A tryptophan on a strand, the only one in the binding site, marks a surface otherwise built largely from helices, where leucines lie among charged side chains. The site belongs to a bacterial DUF4258 domain-containing protein. All structures and binding effects described here are computed predictions, not experimental observations.

Target sequence: MQHNDLLTLRAQLAKAEKEARRTPKTPPPPPAAKPVKPQREADLAGIDTRDHTLARAHARLRDAILDGHYDVRPHAVGHARAEGFLEHDILHVLMSGRVKAVYPEDRRWLVCGTFEAHGFRIPLHVVVEVHERDHWMDIVTAFVPKNPHHVISRARLAVLLRWDNEQVQHRTATPGNKPGNRSKGHWRKGA

The starting binder is a three-helix miniprotein of 63 residues: MSRERLLFFLYIAKYQAKAKYPGDRAKQLELMARFKAAFLEYIATGDFSDEENMRFLREFFAQ

In silico complex, binder last:
């Protein structure tokens, strides 16, 4: 499957083809009906969304993709299998989408766009990690956002990438459940 | 040929170049530059199917 040939390309170009039939998961959820909430200021900490910054990043991204100065990491391919989008959808977002946010301290960019599934356009966000010394870009993850108008926070992105990479055990379920008893308070941070 | 369709063939070729020169980014880029130039000349001569484009790609990397 991963070694590309004509049959693989034709299958991906046939929009009705369900190459993701190895994805037993349900299709992406239908478009949300609820109004979009404003994003909290704290969730935007360390994120640059100024138009000039985004335009410069977008131009650099396009050049890198066309010049072949990029790699798609296995985690991004794993998300494609799990979430019903394909590798070419990632490339489509990189070329036809737009940079939505720059994370300067993490050297990462958020690129937003869409892919088509089952007659619907589904939001797709792609994360690029920029390696200035090598003049190289890695596509480190891609996901279907729950809130496509929001920018994933630095903290949530770090959790996502750590989960993708290590399957690290988290404490959230044990200490954060209704803390033991009704006579006990509960912790604000889901501890 | 659309830009996105071209990009996809270049992505397939990139995978071939990585297999041929594992860990050698400079040789991969050299081979990709040669493929890109040859492929652009090839598609300029006609309106080829995806099957024909993949045949061109396979033949290029068989050398």
């Amino acid at each position: 499957m991963q070694h590309n040939d004509l049959l693989t390309l034709r299958a991906q170009l046939a929009k009705a083809e369900k190459e993701a039939r190895r994805t037993p998961k349900t299709p992406p959820p239908p478009p949300a009906a609820k109004p979009v909430k404003p994003q909290r200021e704290a969730d935007l900490a360390g994120i640059d969304t100024r138009d000039h910054t985004l335009a410069r990043a977008h131009a650099r991204l396009r050049d890198a993709i066309l010049d072949g100065h990029y790699d798609v990491r296995p985690h991004a391919v794993g998300h494609a299998r799990a979430e019903g989008f394909l590798e070419h959808d990632i490339l489509h977002v990189l070329m036809s989408g737009r940079v939505k946010a720059v994370y300067p301290e993490d050297r990462r960019w958020l690129v937003c766009g869409t892919f088509e599934a089952h007659g619907f356009r589904i939001p797709l966000h792609v994360v690029v990690e920029v390696h200035e010394r090598d003049h190289w870009m890695d596509i480190v993850t891609a996901f279907v956002p729950k809130n496509p108008h929001h920018v994933i926070s630095r903290a949530r992105l770090a959790v996502l990438l750590r989960w993708d990479n290590e399957q690290v055990q988290h404490r959230t379920a044990t200490p954060g459940n209704k803390p033991g008893n009704r006579s006990k308070g509960h912790w604000r941070k889901g501890a | 040929m659309s830009r996105e369709r071209l990009l996809f063939f270049l992505y397939i070729a990139k995978y071939q170049a990585k297999a041929k020169y594992p860990g050698d980014r400079a040789k991969q880029l050299e081979l990709m530059a040669r493929f890109k130039a040859a492929f652009l000349e090839y598609i300029a001569t006609g309106d080829f199917s995806d099957e024909e484009n993949m045949r061109f790609l396979r033949e290029f990397f068989a050398q």

From the binder's first helix, Y11 lies against target Y70, V72 and L91 and hydrogen-bonds to E87. From its second, R25 and L29 meet the tryptophan, target W136. This design is the first reference, the best design so far against which each variant is judged.

Round 1 makes M32Y in the second helix, and against the target this variant is predicted to perform far better than the reference. Methionine has no lasting contact, whereas tyrosine rests on target L66, D67 and G68 and hydrogen-bonds to the backbone of I65 and L66. A broad ring tipped with a hydroxyl probably suits this helix end, where backbone groups are exposed. The binder also shifts, and its K14 and K36 gain salt bridges to target D71 and D67. M32Y is carried forward.

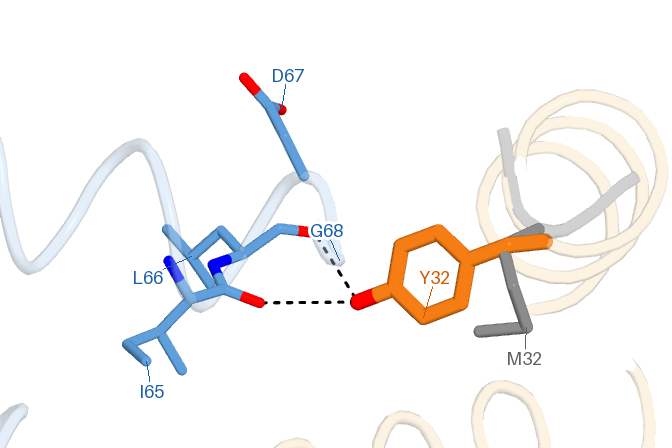
M32Y, with the old binder laid onto the new pose, shows the old side chain in gray, the new in orange and target I65, L66, D67 and G68 in blue. Dashes in these pictures mark polar contacts in a single prediction; some don't hold up in repeat predictions, and the text doesn't count them.

Round 2 tests L29A, and the takeaway is that predicted binding deteriorates. Leucine reaches from the second helix to cover target H69 and W136, which alanine only grazes. The likely cost is lost nonpolar contact with these rings, and new polar contacts in the shifted pose do not compensate. L29 stays.

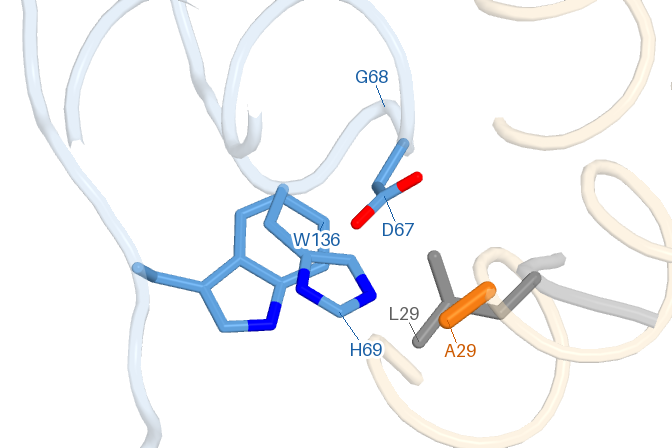
L29A is shown with target D67, G68, H69 and W136.

Following R3E in round 3, the modelled complex shows improved binding. Arginine, near the start of the first helix, only brushes target S96, while glutamate forms a salt bridge with target R62. Charge complementarity plausibly explains the gain, which comes even though binder E4 loses its hold on target H92. R3E joins the reference.

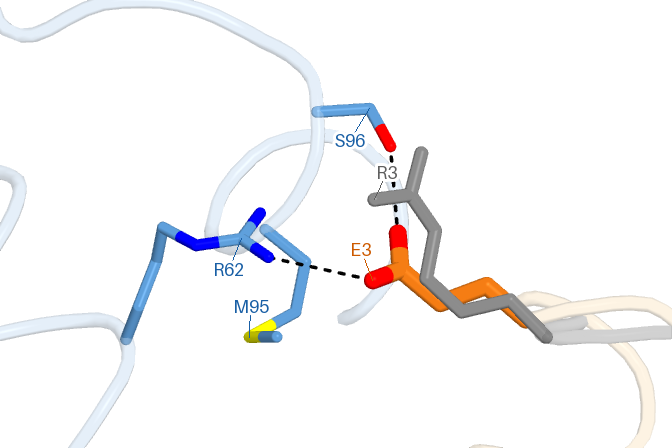
R3E is shown with target R62, M95 and S96.

In round 4, the R58N variant is predicted to perform on par with the reference. The third-helix arginine forms a salt bridge with target D5 and lies against L9, whereas asparagine scarcely reaches target L6. The pose moves and binder E4 regains target H92, which may offset the loss. The reference is unchanged.

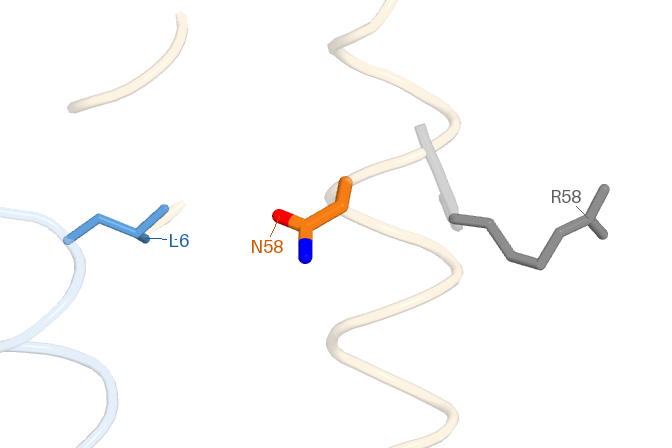
R58N is shown with target L6, the old binder laid onto the new pose.

For Y32H+A62N in round 5, the takeaway is that modelled binding deteriorates. Histidine still touches target D67 but loses tyrosine's backbone hydrogen bonds and its contact with L66 and G68. In the third helix, N62 adds a hydrogen bond to target Q12, which alanine hardly meets. The shorter ring at position 32 is the likelier cause, though the pair does not isolate it. Neither edit is kept.

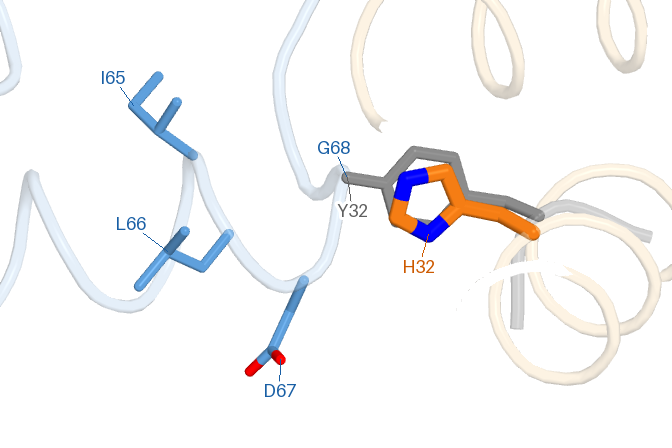
Y32H is shown with target I65, L66, D67 and G68.

Following E4D+Y15N in round 6, the complex shows improved predicted binding. Both edits sit in the first helix. E4 has no steady partner in the reference, but D4 makes a salt bridge with target R21, a hydrogen bond to H92 and a backbone hydrogen bond with H88. The shorter side chain seems to place the same charge more usefully. Neither residue at position 15 engages the target consistently, although an indirect contribution cannot be excluded. Both edits are carried forward.

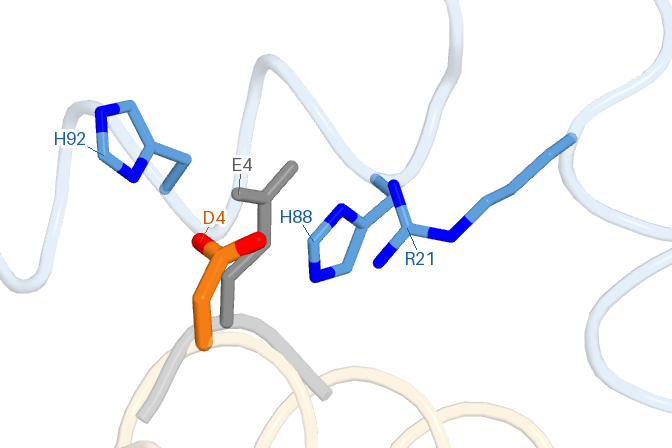
E4D is shown with target R21, H88 and H92.

Round 7 brings K36M+F61L, a variant predicted to perform far worse than the reference. Before the edits, second-helix K36 pairs with target D67 and hydrogen-bonds to the L66 backbone, while third-helix F61 covers target Q12 and L13. Methionine lacks the charge and leucine offers less surface, so two separate patches may weaken together. The variant cannot be placed reliably on the target, leaving its contacts unknown. Both edits are dropped.

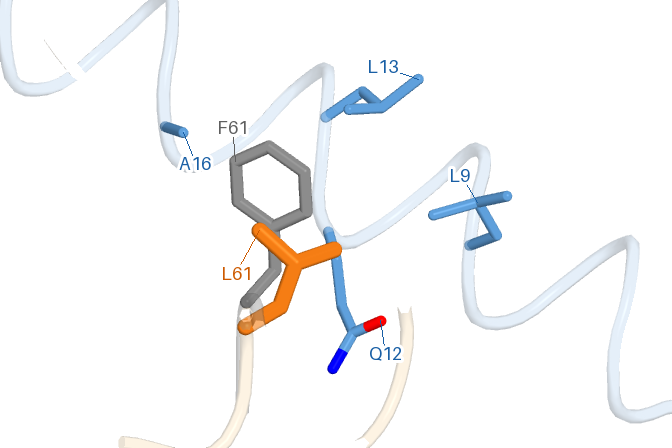
F61L is shown with target L9, Q12, L13 and A16, the variant laid onto the earlier design's pose.

The takeaway for F9Y+R58D in round 8 is that computed binding holds steady. In the first helix, tyrosine lies on target L13 just as phenylalanine does. Aspartate at position 58 trades arginine's salt bridge with target D5 for one with R10 as the binder repositions. This target helix offers both charges, which may explain why the reversal is tolerated. The reference stands.

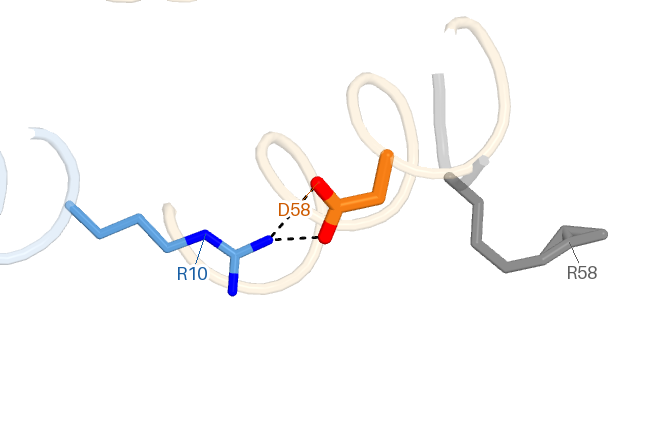
R58D is shown with target R10, the old binder laid onto the new pose.

Following E3R+K18Y in round 9, the modelled complex shows severely impaired binding. The first helix gives up salt bridges at both ends, from E3 to target R62 and from K18 to target D71. In the altered pose, arginine merely skims target M95 and tyrosine finds no stable partner. Round 3 suggests that the charge reversal accounts for some of the loss, but the share due to K18Y is unresolved. Neither edit is retained.

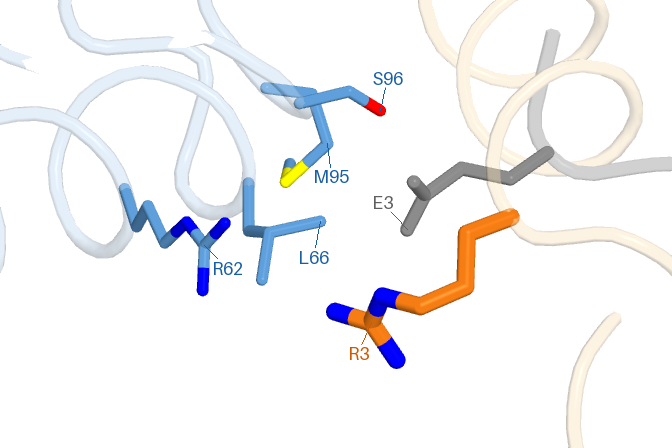
E3R is shown with target R62, L66, M95 and S96.

In round 10, the D4Q+F39Q variant is expected to perform worse than the reference. Glutamine at position 4, longer and uncharged, reduces aspartate's network with target R21, H88 and H92 to a faint touch on H92. In the second helix, Q39 loses the contact that phenylalanine makes with target L13. Either the polar or the hydrophobic loss could be responsible, and both edits are set aside.

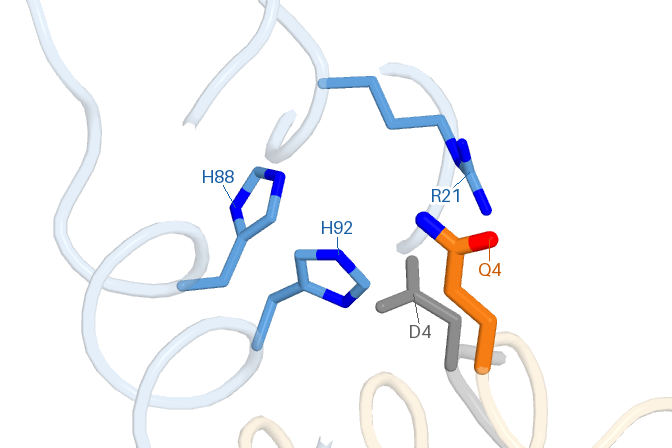
D4Q is shown with target R21, H88 and H92.

Round 11 tests Y32L, with the takeaway that predicted binding deteriorates. Leucine makes only glancing contact with target D67 and G68 and has no hydroxyl to offer the backbone of I65 and L66. Taken with methionine and histidine at this position, the result suggests that tyrosine succeeds by combining reach, a flat surface and a polar tip. Y32 stays.

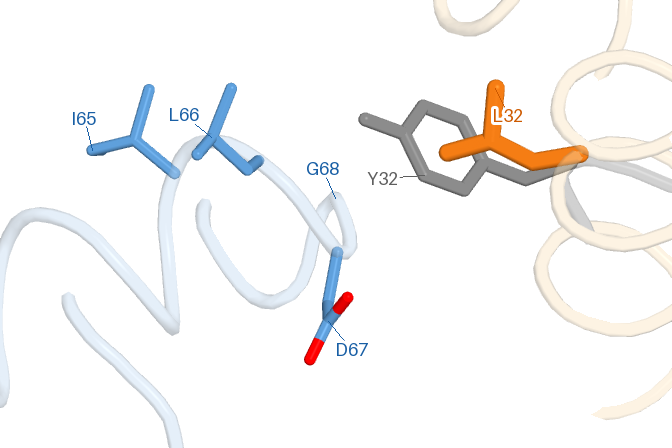
Y32L is shown with target I65, L66, D67 and G68.

Following D4S+L57W in round 12, the complex shows essentially unchanged predicted binding. Serine hydrogen-bonds to target H88 but lacks aspartate's links to R21 and H92. In the third helix, tryptophan gives up leucine's contact with target L9 and just reaches M1. The pose adjusts, bringing binder E3 onto target M95 and binder F8 onto target L9, perhaps in compensation. The salt bridge at position 4 thus appears dispensable in this setting. The reference is kept.

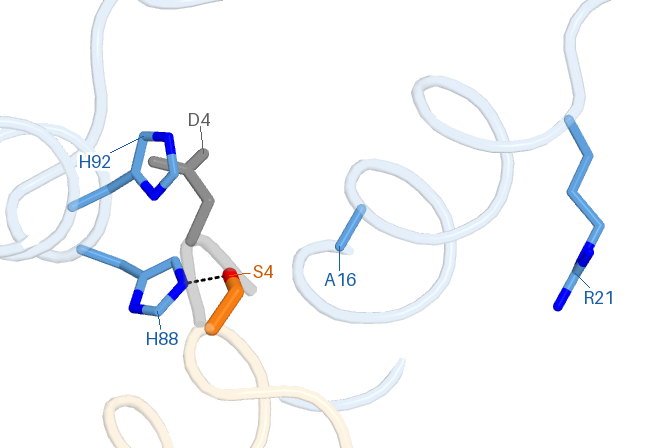
D4S is shown with target A16, R21, H88 and H92.

In round 13, the F48Y variant is predicted to match the reference. This loop phenylalanine only grazes target Q2, and tyrosine has no persistent contact. Although the pose shifts, a hydroxyl at the rim of the interface seems to matter little. The edit is not adopted.

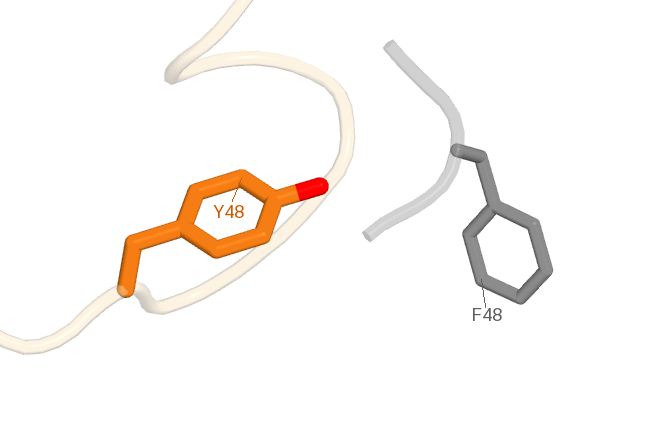
F48Y is shown with the old binder laid onto the new pose and no target residue near enough to draw.

For F8K+E51I in round 14, the takeaway is that modelled binding deteriorates. From the first helix, F8 spans target A16, E17, A20 and H88, and lysine keeps only H88. A charged, flexible chain probably covers the alanines less well than a ring. The binder also moves, and its E3 parts from target R62. Third-helix position 51 goes from a slight touch on target M1 to no steady contact, so F8K is the more likely, though unproven, cause. Neither edit is kept.

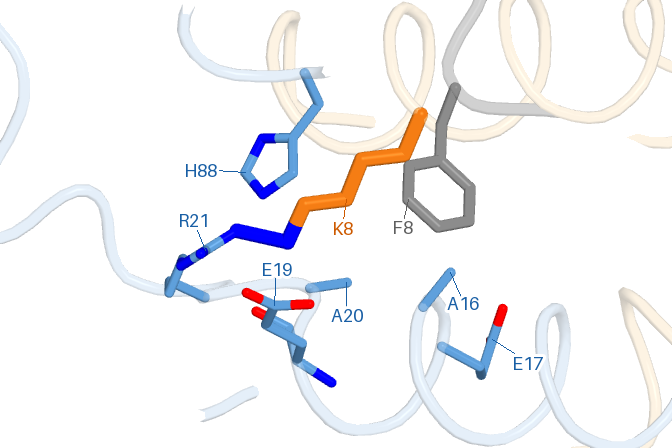
F8K is shown with target A16, E17, E19, A20, R21 and H88.

Following F9I+E51L in round 15, the complex shows impaired predicted binding. Isoleucine scarcely meets target L13, where phenylalanine rests, and binder Y42 loses that leucine too. Position 51 exchanges a marginal contact with target M1 for one with Q2. Since tyrosine is tolerated at position 9, an aromatic ring may be what counts. However, both variants with a hydrophobic residue at position 51 fare worse, so that edit may also contribute. The reference is unchanged.

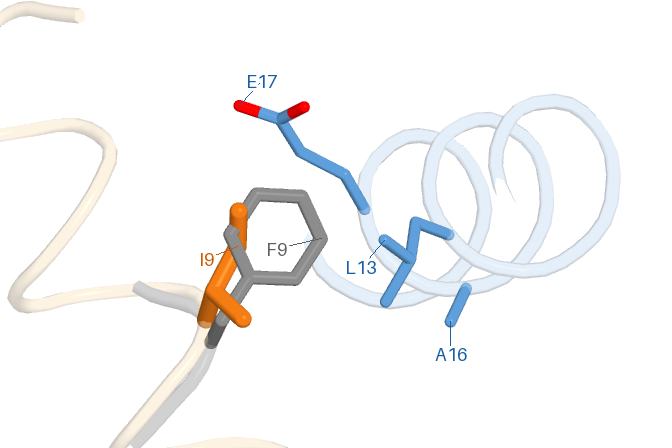
F9I is shown with target L13, A16 and E17.

The best design of the series is the round 6 variant, carrying R3E+E4D+Y15N+M32Y. It is predicted to bind far better than the start, and its interface is modelled with confidence.

Its sequence is: MSEDRLLFFLYIAKNQAKAKYPGDRAKQLELYARFKAAFLEYIATGDFSDEENMRFLREFFAQ

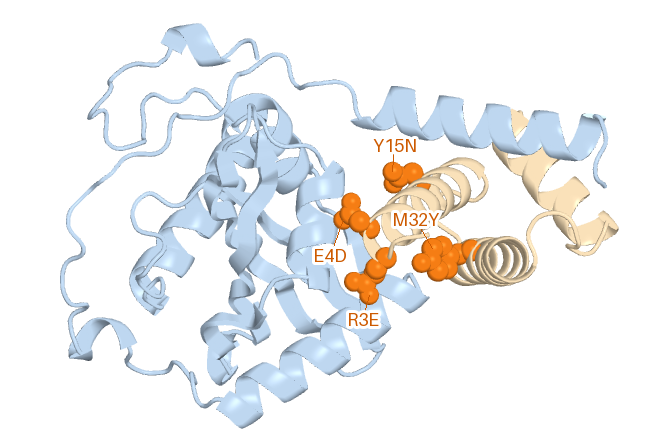
The whole final complex is shown with the target in pale blue, the binder in pale orange and side chains that differ from the start as orange spheres.

The predictions favor a binder with tyrosine at position 32, bonded to the backbone of target I65 and L66, an acid at position 3 facing target R62, and a leucine-sized side chain at position 29 against target H69 and W136. Single edits support each of these. Paired edits point less firmly to a short polar residue at position 4 near target H88, aromatic rings at positions 8, 9, 39 and 61 along the target helix from Q12 to A20, and lysines at positions 18 and 36 opposite target D71 and D67. Binder Y11, K14 and R25 also form part of the modelled interface, but remain untested.

Binder positions 48 and 58 tolerate the substitutions tried. The predictions argue against placing a positive charge beside target R62, shrinking binder L29 or replacing Y32 with a shorter or nonpolar side chain, and they suggest caution in removing the binder's contacting rings and lysines or making position 51 hydrophobic.